Redesigning a minibinder against a Streptomyces HEAT repeat protein

Target, a HEAT repeat protein from Streptomyces: MRQAVALLRGRLAVEEHPVVLACVIRGPALQAAFADYAREIMRHAGHPHPEVRAAVAYAAEGATDPKDRELLQALITLARDPYTEVRQNAVATLAHLADWPPAVRTALRRALHDPDPTVVHDAACALGHRDPERPLPFRAEQILVRHFLAQSREGRYHSDAYRVIERWPVEHYWDVRDSLPE

Starting binder, a 67-residue minibinder: MDDDDEINLRAFLLIELMQHAIKSGSTGRLTFIPIDIAIIALLRNSTVSPFIKASLRYLIRRLRRRR

A model of the two together, with the target as the first chain:
């Protein structure tokens, strides 16, 4: 494992091919050691190729320090990236942080209005679970219910969406559910 | 899937059946199991989640109000 991390770190410094660089950044050895190499990985957060930016957002999931302002700012910027996969990875990473400084909470609430339903779903699951006193936009609630129903029909009753919805007043759940198109 | 998940999934599927019957206007087509006996059994089962029980009670109220 230590030799693999050293080899991957060496490649991280010199690799110019964006697909190969993205694979290096996403590698499980570097992801497991993210705290040690976070600065070297985060230098690629502004990379012109979206696969590299998506890989950076994905790899940062190993980050556990909510006080690393540069890491958080890079993730918040990636959460507004023009490429959907980059935003999906960034929002998922922000949502799983152990603590949400105000800038992160603001970014997650902005993600509730993302045009991509997966981005909205991940933000809504996190905010609905960890900040239940603040209402979600109606469209985000519809997306949660749609995912809950789809996952339950596939035999996955205890989904992340369920953990939010189960706390709703029952009439609110049925109002949202009845509003979904057939 | 454990037994708790299985019972809650079965109850979820019953809710789906009831909702489809309500939306289609075909509530009389729930005839192969007495629906009231199944609902009473689920409401009394301590393994069934409060969310499922609340949804069952809600749908019963909707059916009665429509009559």
């Amino acid at each position: 494992m230590r030799q693999a991390v050293a080899l991957l770190r060496g490649r991280l410094a010199v690799e110019e091919h964006p697909v190969v660089l993205a694979c290096v950044i996403r590698g499980p050895a570097l992801q497991a050691a993210f705290a040690d190499y976070a600065r070297e990985i985060m230098r690629h957060a502004g990379h012109p190729h979206p696969e590299v930016r998506a890989a950076v957002a994905y790899a940062a999931e190993g980050a556990t320090d909510p006080k690393d302002r540069e890491l958080l700012q890079a993730l918040i910027t990636l959460a507004r990236d023009p490429y959907t996969e980059v935003r999906q990875n960034a929002v998922a990473t922000l949502a799983h942080l152990a603590d949400w400084p105000p800038a992160v909470r603001t970014a997650l609430r902005r993600a509730l209005h993302d045009p991509d339903p997966t981005v909205v779903h991940d933000a809504a699951c996190a905010l609905g679970h960890r900040d239940p006193e603040r209402p979600l936009p109606f469209r985000a609630e519809q997306i949660l219910v749609r995912h809950f129903l789809a996952q339950s029909r596939e035999g996955r009753y205890h989904s992340d969406a369920y953990r939010v919805i189960e706390r709703w007043p029952v009439e609110h759940y049925w109002d949202v559910r009845d509003s979904l198109p057939e | 899937m454990d037994d708790d998940d299985e019972i809650n999934l079965r109850a979820f599927l019953l809710i789906e059946l009831m909702q489809h019957a309500i939306k289609s206007g075909s509530t009389g087509r729930l005839t192969f199991i007495p629906i009231d006996i199944a609902i009473i059994a689920l409401l009394r089962n301590s393994t069934v989640s409060p969310f499922i029980k609340a949804s069952l009670r809600y749908l019963i109220r909707r059916l009665r109000r429509r009559r």

All structures and binding outcomes here are computed predictions, not measurements.

1. How does D5E/E16L/Y58W alter the way the binder recognises the target? Prediction: recognition worsens greatly. In the starting design, the first running best, binder D5 hydrogen-bonds to target H158, E16 forms salt bridges with target R153 and R177, and Y58 lies against target V170, E171 and W174. The variant has no reliable placement. Leucine cannot pair with arginines, a plausible cost, but the three edits cannot be judged separately.

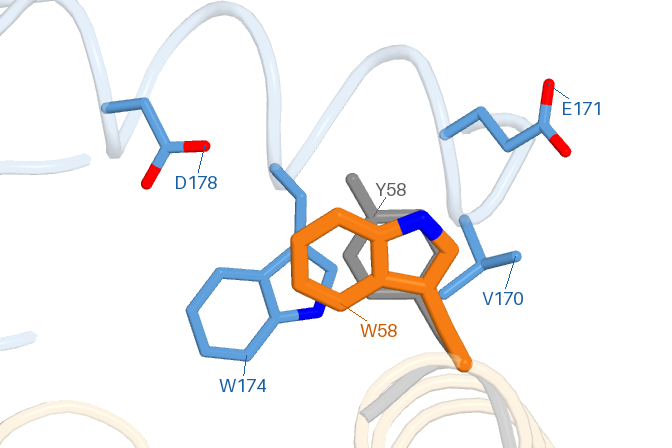
Y58W overlaid on the earlier pose near target V170, E171 and W174, with the old side chain gray, the new one orange and target residues blue. The close-ups each come from a single predicted structure, whose polar contacts are dashed; the text counts only contacts that most of the models share.

2. Rate I15T/F51S/R62W: helps, hurts, or neutral? Prediction: hurts badly. Binder I15 rests on target W174, F51 sits among target F148, Y162, I165, E166 and Y173, and R62 pairs with target D178. The edits make two hydrophobic side chains smaller and polar and remove a charge. Any of these could explain why the modelled complex becomes uncertain.

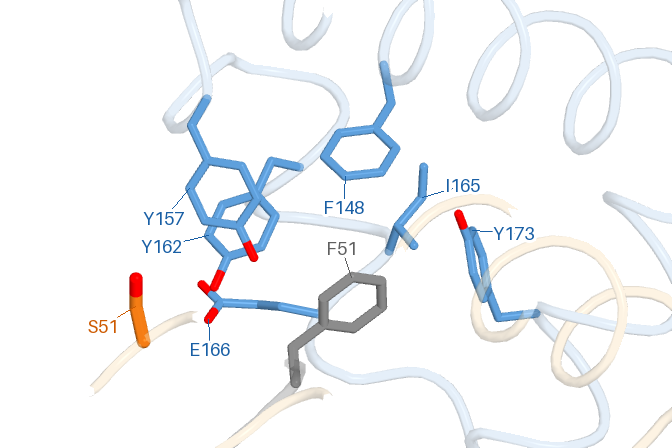
F51S overlaid on the earlier pose, with target F148, Y162, I165 and Y173.

3. Is the F51W variant a stronger binder than the running best? Prediction: no, far weaker. This edit in the binder's third helix is enough to leave the binding arrangement unresolved. Tryptophan is still aromatic, so the site lined by target F148, Y162 and Y173 probably selects for shape as well as ring chemistry.

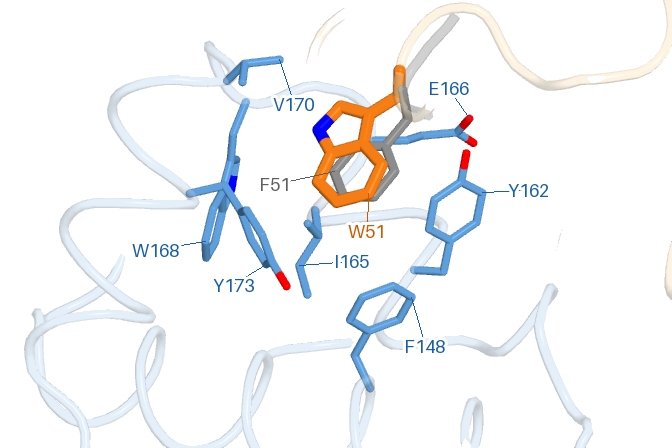
F51W with target F148, Y162, I165 and Y173.

4. What is A54M likely to do to binding? Prediction: likely diminish it sharply. Binder A54 sets its methyl group against target V170, and with methionine no dependable complex emerges. The third helix may approach the target too closely here to admit a long side chain.

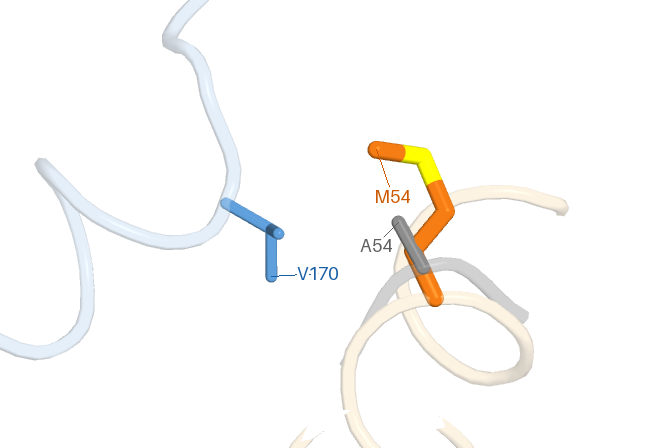
A54M beside target V170.

5. Label the E16Q/F51M/A54I variant as gain, loss, or neutral with respect to binding. Prediction: a large loss. Glutamine removes the charge facing target R153 and R177, methionine replaces the ring at binder position 51, and isoleucine adds bulk opposite target V170. The new contacts are uncertain. The result fits the sensitivity seen at 51 and 54 but isolates no edit.

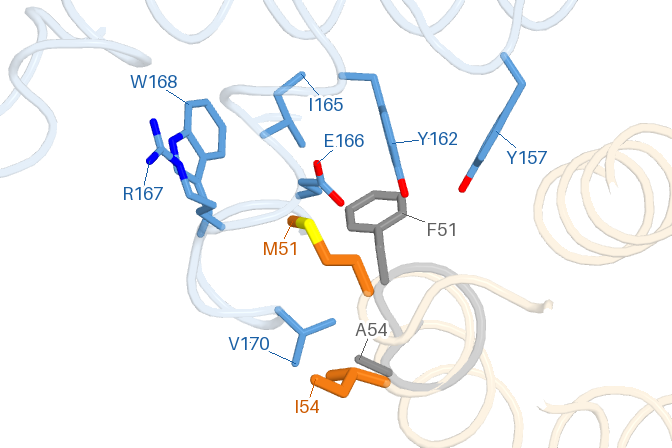
F51M and A54I overlaid on the earlier pose, with target Y162, I165, E166 and V170.

6. Does F12I/F51V/R61K confer improved recognition of the target? Prediction: no, recognition worsens markedly. Binder F12, in the first helix, covers target F148, L149, S152 and R153, while R61 forms a salt bridge with target E171. The variant cannot be placed with confidence. Lysine keeps the charge, so trading two broad rings for smaller branched side chains is the likelier cause.

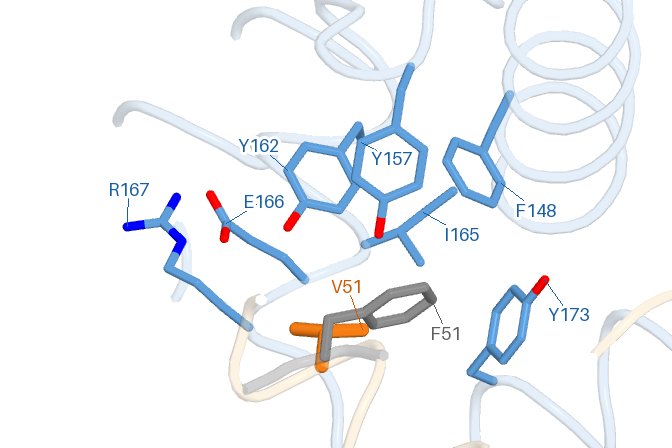
F51V overlaid on the earlier pose, with target F148, Y162, I165 and Y173.

7. How does F12V/Q19I/I52Y alter recognition of the target? Prediction: recognition worsens greatly. Valine shrinks binder position 12. Isoleucine cannot make Q19's hydrogen bond to target D178, and tyrosine puts a hydroxyl-bearing ring where I52 meets target Y157. With no trustworthy structure for the complex, the cost cannot be assigned to one edit.

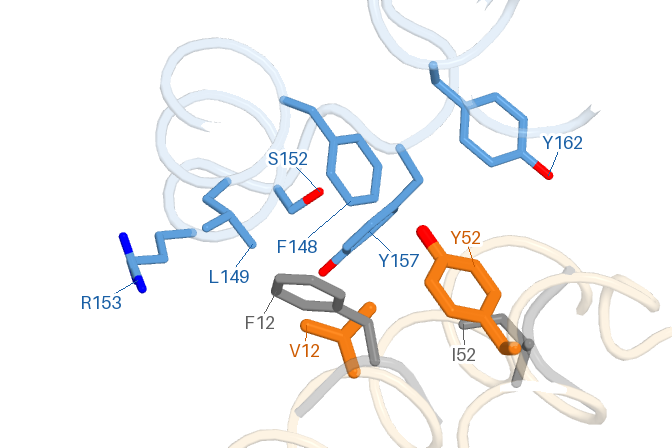
F12V and I52Y with target F148, L149, R153 and Y157.

8. Rate D5Y: helps, hurts, or neutral? Prediction: hurts badly. The edit replaces the aspartate that hydrogen-bonds to target H158, and the binder no longer has a well-defined position. That bond may matter in this design, but there are no reliable new contacts to explain so large a drop.

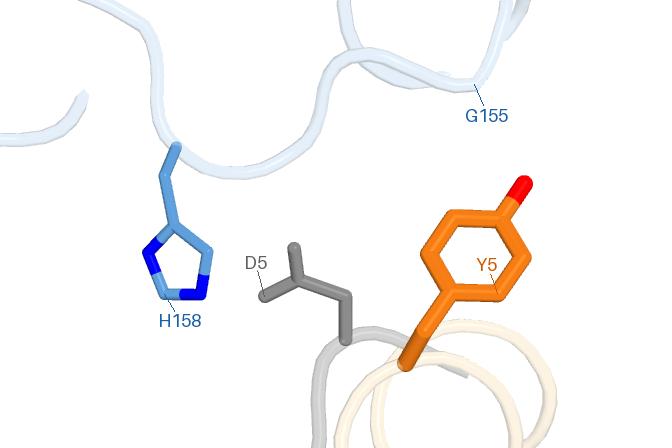
D5Y overlaid on the earlier pose, with target G155 and H158.

9. Is the D4E variant a stronger binder than the running best? Prediction: no, about equivalent. Neither acidic side chain at binder position 4 makes lasting contact with the target. Binder Q19 loses its hydrogen bond to target D178, which suggests that bond is dispensable. The edit is not kept.

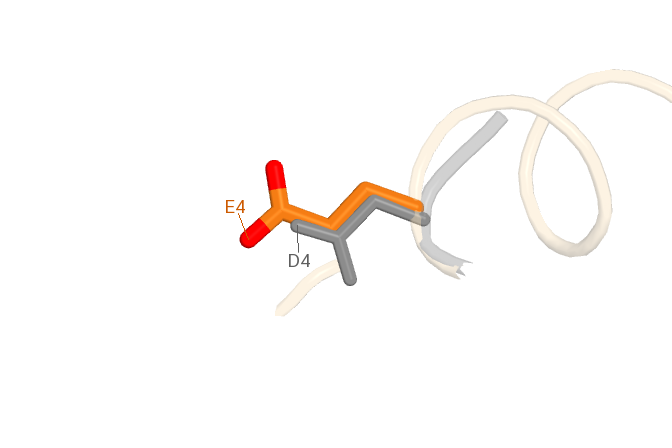
D4E, with no target residue close enough to draw.

10. What is I15F likely to do to binding? Prediction: likely diminish it sharply. Binder I15 fits against the ring of target W174, whereas the phenylalanine variant finds no convincing fit. Both residues are hydrophobic, so the ring is probably too large or the wrong shape for this space.

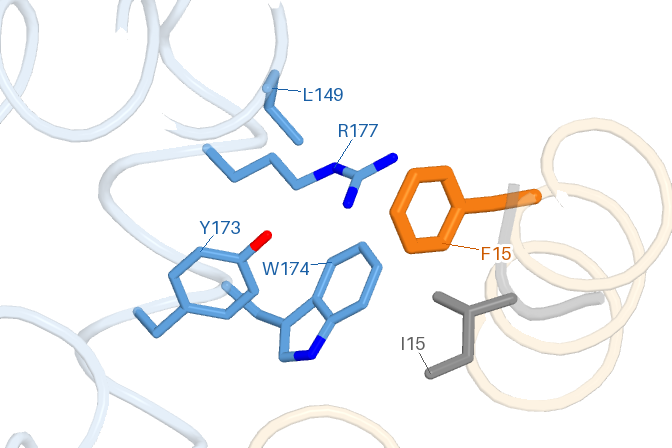
I15F overlaid on the earlier pose, with target L149, Y173, W174 and R177.

11. Label the F12W/K23I/Y58F variant as gain, loss, or neutral. Prediction: a loss. The edits enlarge the binder ring facing target F148 and L149, remove the lysine that pairs with target E182, and take the hydroxyl from Y58. The modelled placement is doubtful, and crowding, the missing charge or the missing hydroxyl could each contribute.

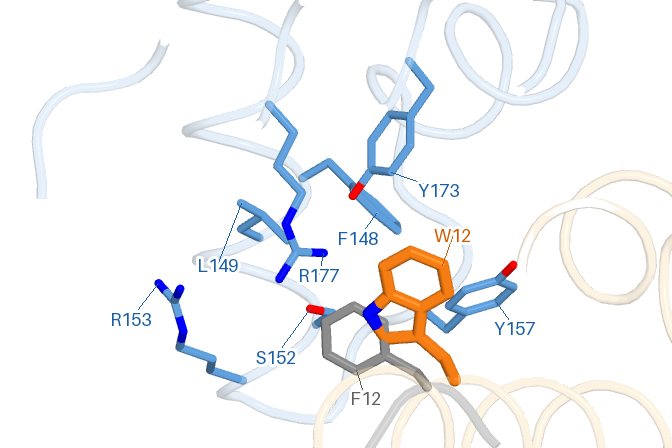
F12W with target F148, L149, S152 and R153.

12. Does F51H confer improved recognition of the target? Prediction: no, recognition worsens. Histidine keeps a flat ring at binder position 51, but it is smaller and more polar, and its contacts cannot be established. Together with F51W, this suggests that the largely hydrophobic site around target F148, I165 and Y173 is matched to phenylalanine.

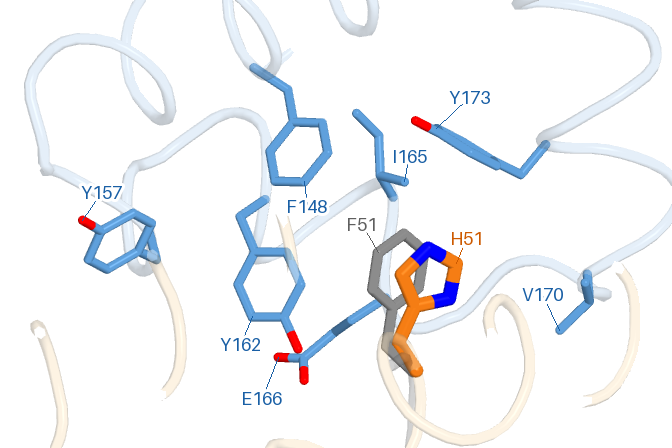
F51H with target F148, Y162, I165 and Y173.

13. How does I52F alter recognition of the target? Prediction: recognition improves greatly. Binder I52 touches only target Y157, while F52 also reaches target F148, probably filling spare room in an aromatic cluster. Binder N8 gains a hydrogen bond to Y157, and Q19 loses its bond to target D178. The decline in variant 7, which had tyrosine here, may therefore reflect its hydroxyl or its accompanying edits. I52F becomes the running best.

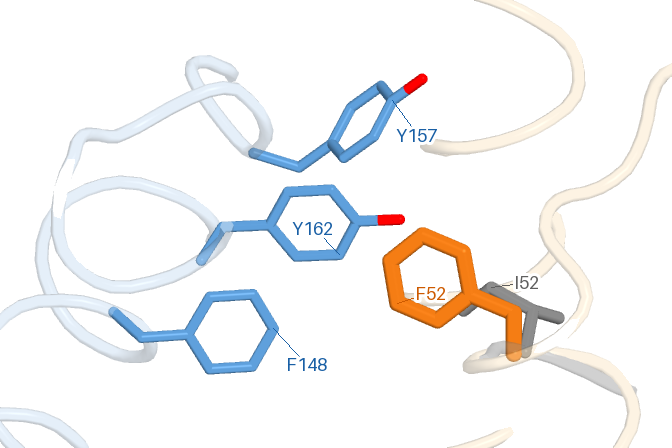
I52F with target F148, Y157 and Y162.

14. Rate D4R/D5Y/L17R: helps, hurts, or neutral? Prediction: helps. In the running best, binder D5 only grazes target Y157 and H158. Y5 lies against Y157 and hydrogen-bonds to the backbone of target G155 and Y157, although binder N8 loses its bond to Y157. R4 just brushes Y157, and position 17 stays out of contact.

These contacts point to Y5, but no variant isolates its share. D5Y alone hurt the starting design, so its value may depend on F52 or the new arginines. All three edits join I52F in the running best.

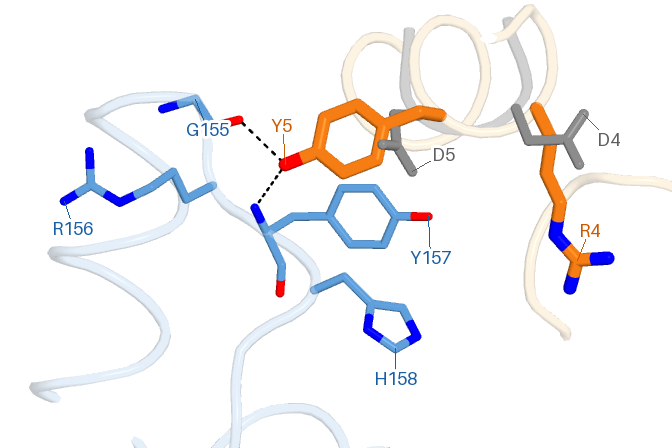
D5Y and D4R with target G155, R156, Y157 and H158.

15. Is the L9T/T31I/I40T variant a stronger binder than the running best? Prediction: no, about equivalent. Binder L9 rests on target G155, while T9 only skims G155 and Y157. Positions 31 and 40 have no persistent target contact before or after. Binder Y5 gains packing on target H158 but loses its bond to G155, and F52 loses contact with target Y162. These shifts may offset one another, and the edits are not kept.

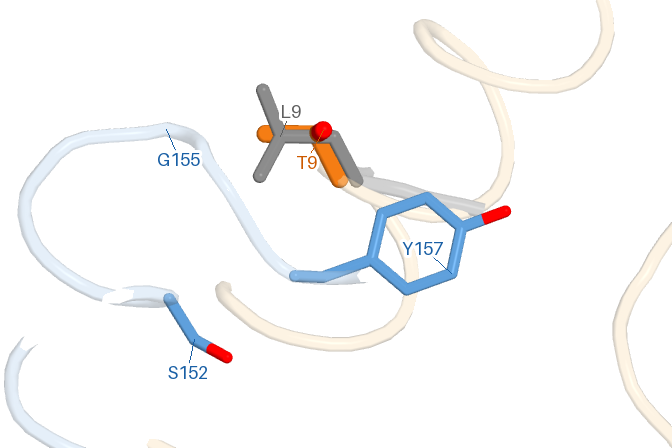
L9T with target S152, G155 and Y157.

16. What is I15A likely to do to binding? Prediction: likely diminish it. Alanine at binder position 15 no longer reaches target W174. Since the larger phenylalanine also fared poorly, this spot appears to need a medium-sized hydrophobic side chain. The running best keeps I15.

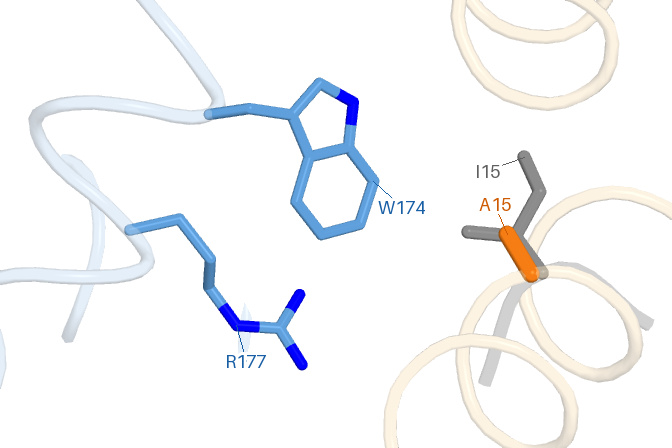
I15A with target W174 and R177.

17. Label the P34E variant as gain, loss, or neutral. Prediction: neutral. Position 34 is in the binder's second helix, where neither proline nor glutamate engages the target, so the added charge presumably has no partner. The edit is not kept.

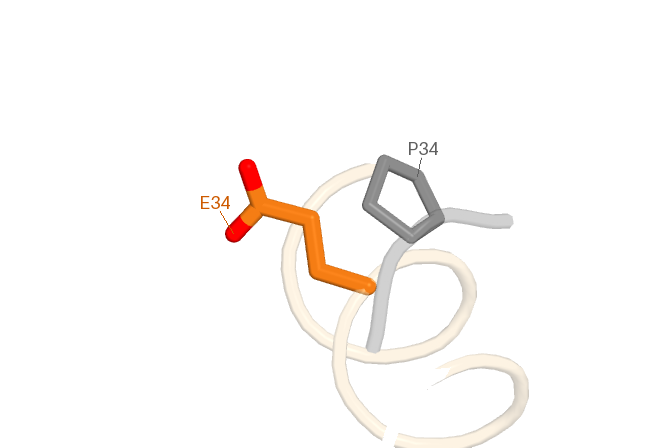
P34E, with no target residue near enough to draw.

The best design overall is variant 14, carrying D4R/D5Y/L17R/I52F. It is predicted to bind far better than the start, with a confidently modelled interface.

Final binder: MDDRYEINLRAFLLIERMQHAIKSGSTGRLTFIPIDIAIIALLRNSTVSPFFKASLRYLIRRLRRRR

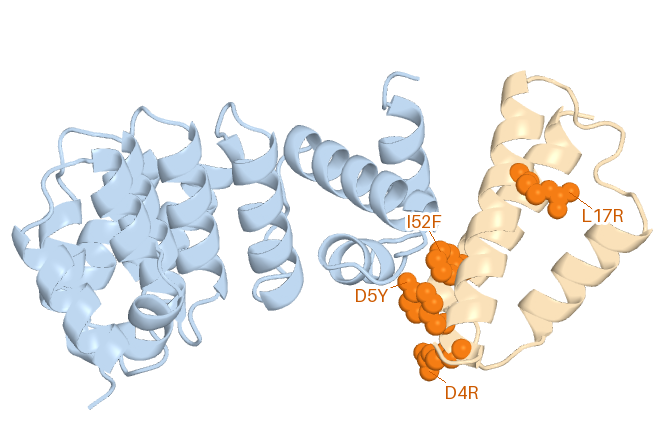
The whole final complex, with the target pale blue, the binder pale orange and side chains that differ from the start as orange spheres.

For this target, the predictions favor a closely fitted hydrophobic face on the binder's first and third helices. Phenylalanine suits binder positions 51 and 52, against the aromatic cluster of target F148, Y157, Y162 and Y173. Binder F12 also meets F148, and every variant replacing it fares worse, though each carries other edits. Position 15 favors isoleucine against target W174, which binder Q19, S55, Y58 and L59 also cover, and position 54 favors a small residue opposite target V170. Tyrosine at 5 can grip the target loop at G155 and Y157, but is favored only in the company of F52, R4 and R17.

The best design also retains complementary charges: binder E16 with target R153 and R177, binder R61 with target E171, and binder R62 with target D178. None was tested alone. The predictions argue against added bulk at 15 or 54, trimming 15 to alanine, and larger or more polar rings at 51, and they show little to gain from the edits tried at 9, 31, 34 and 40.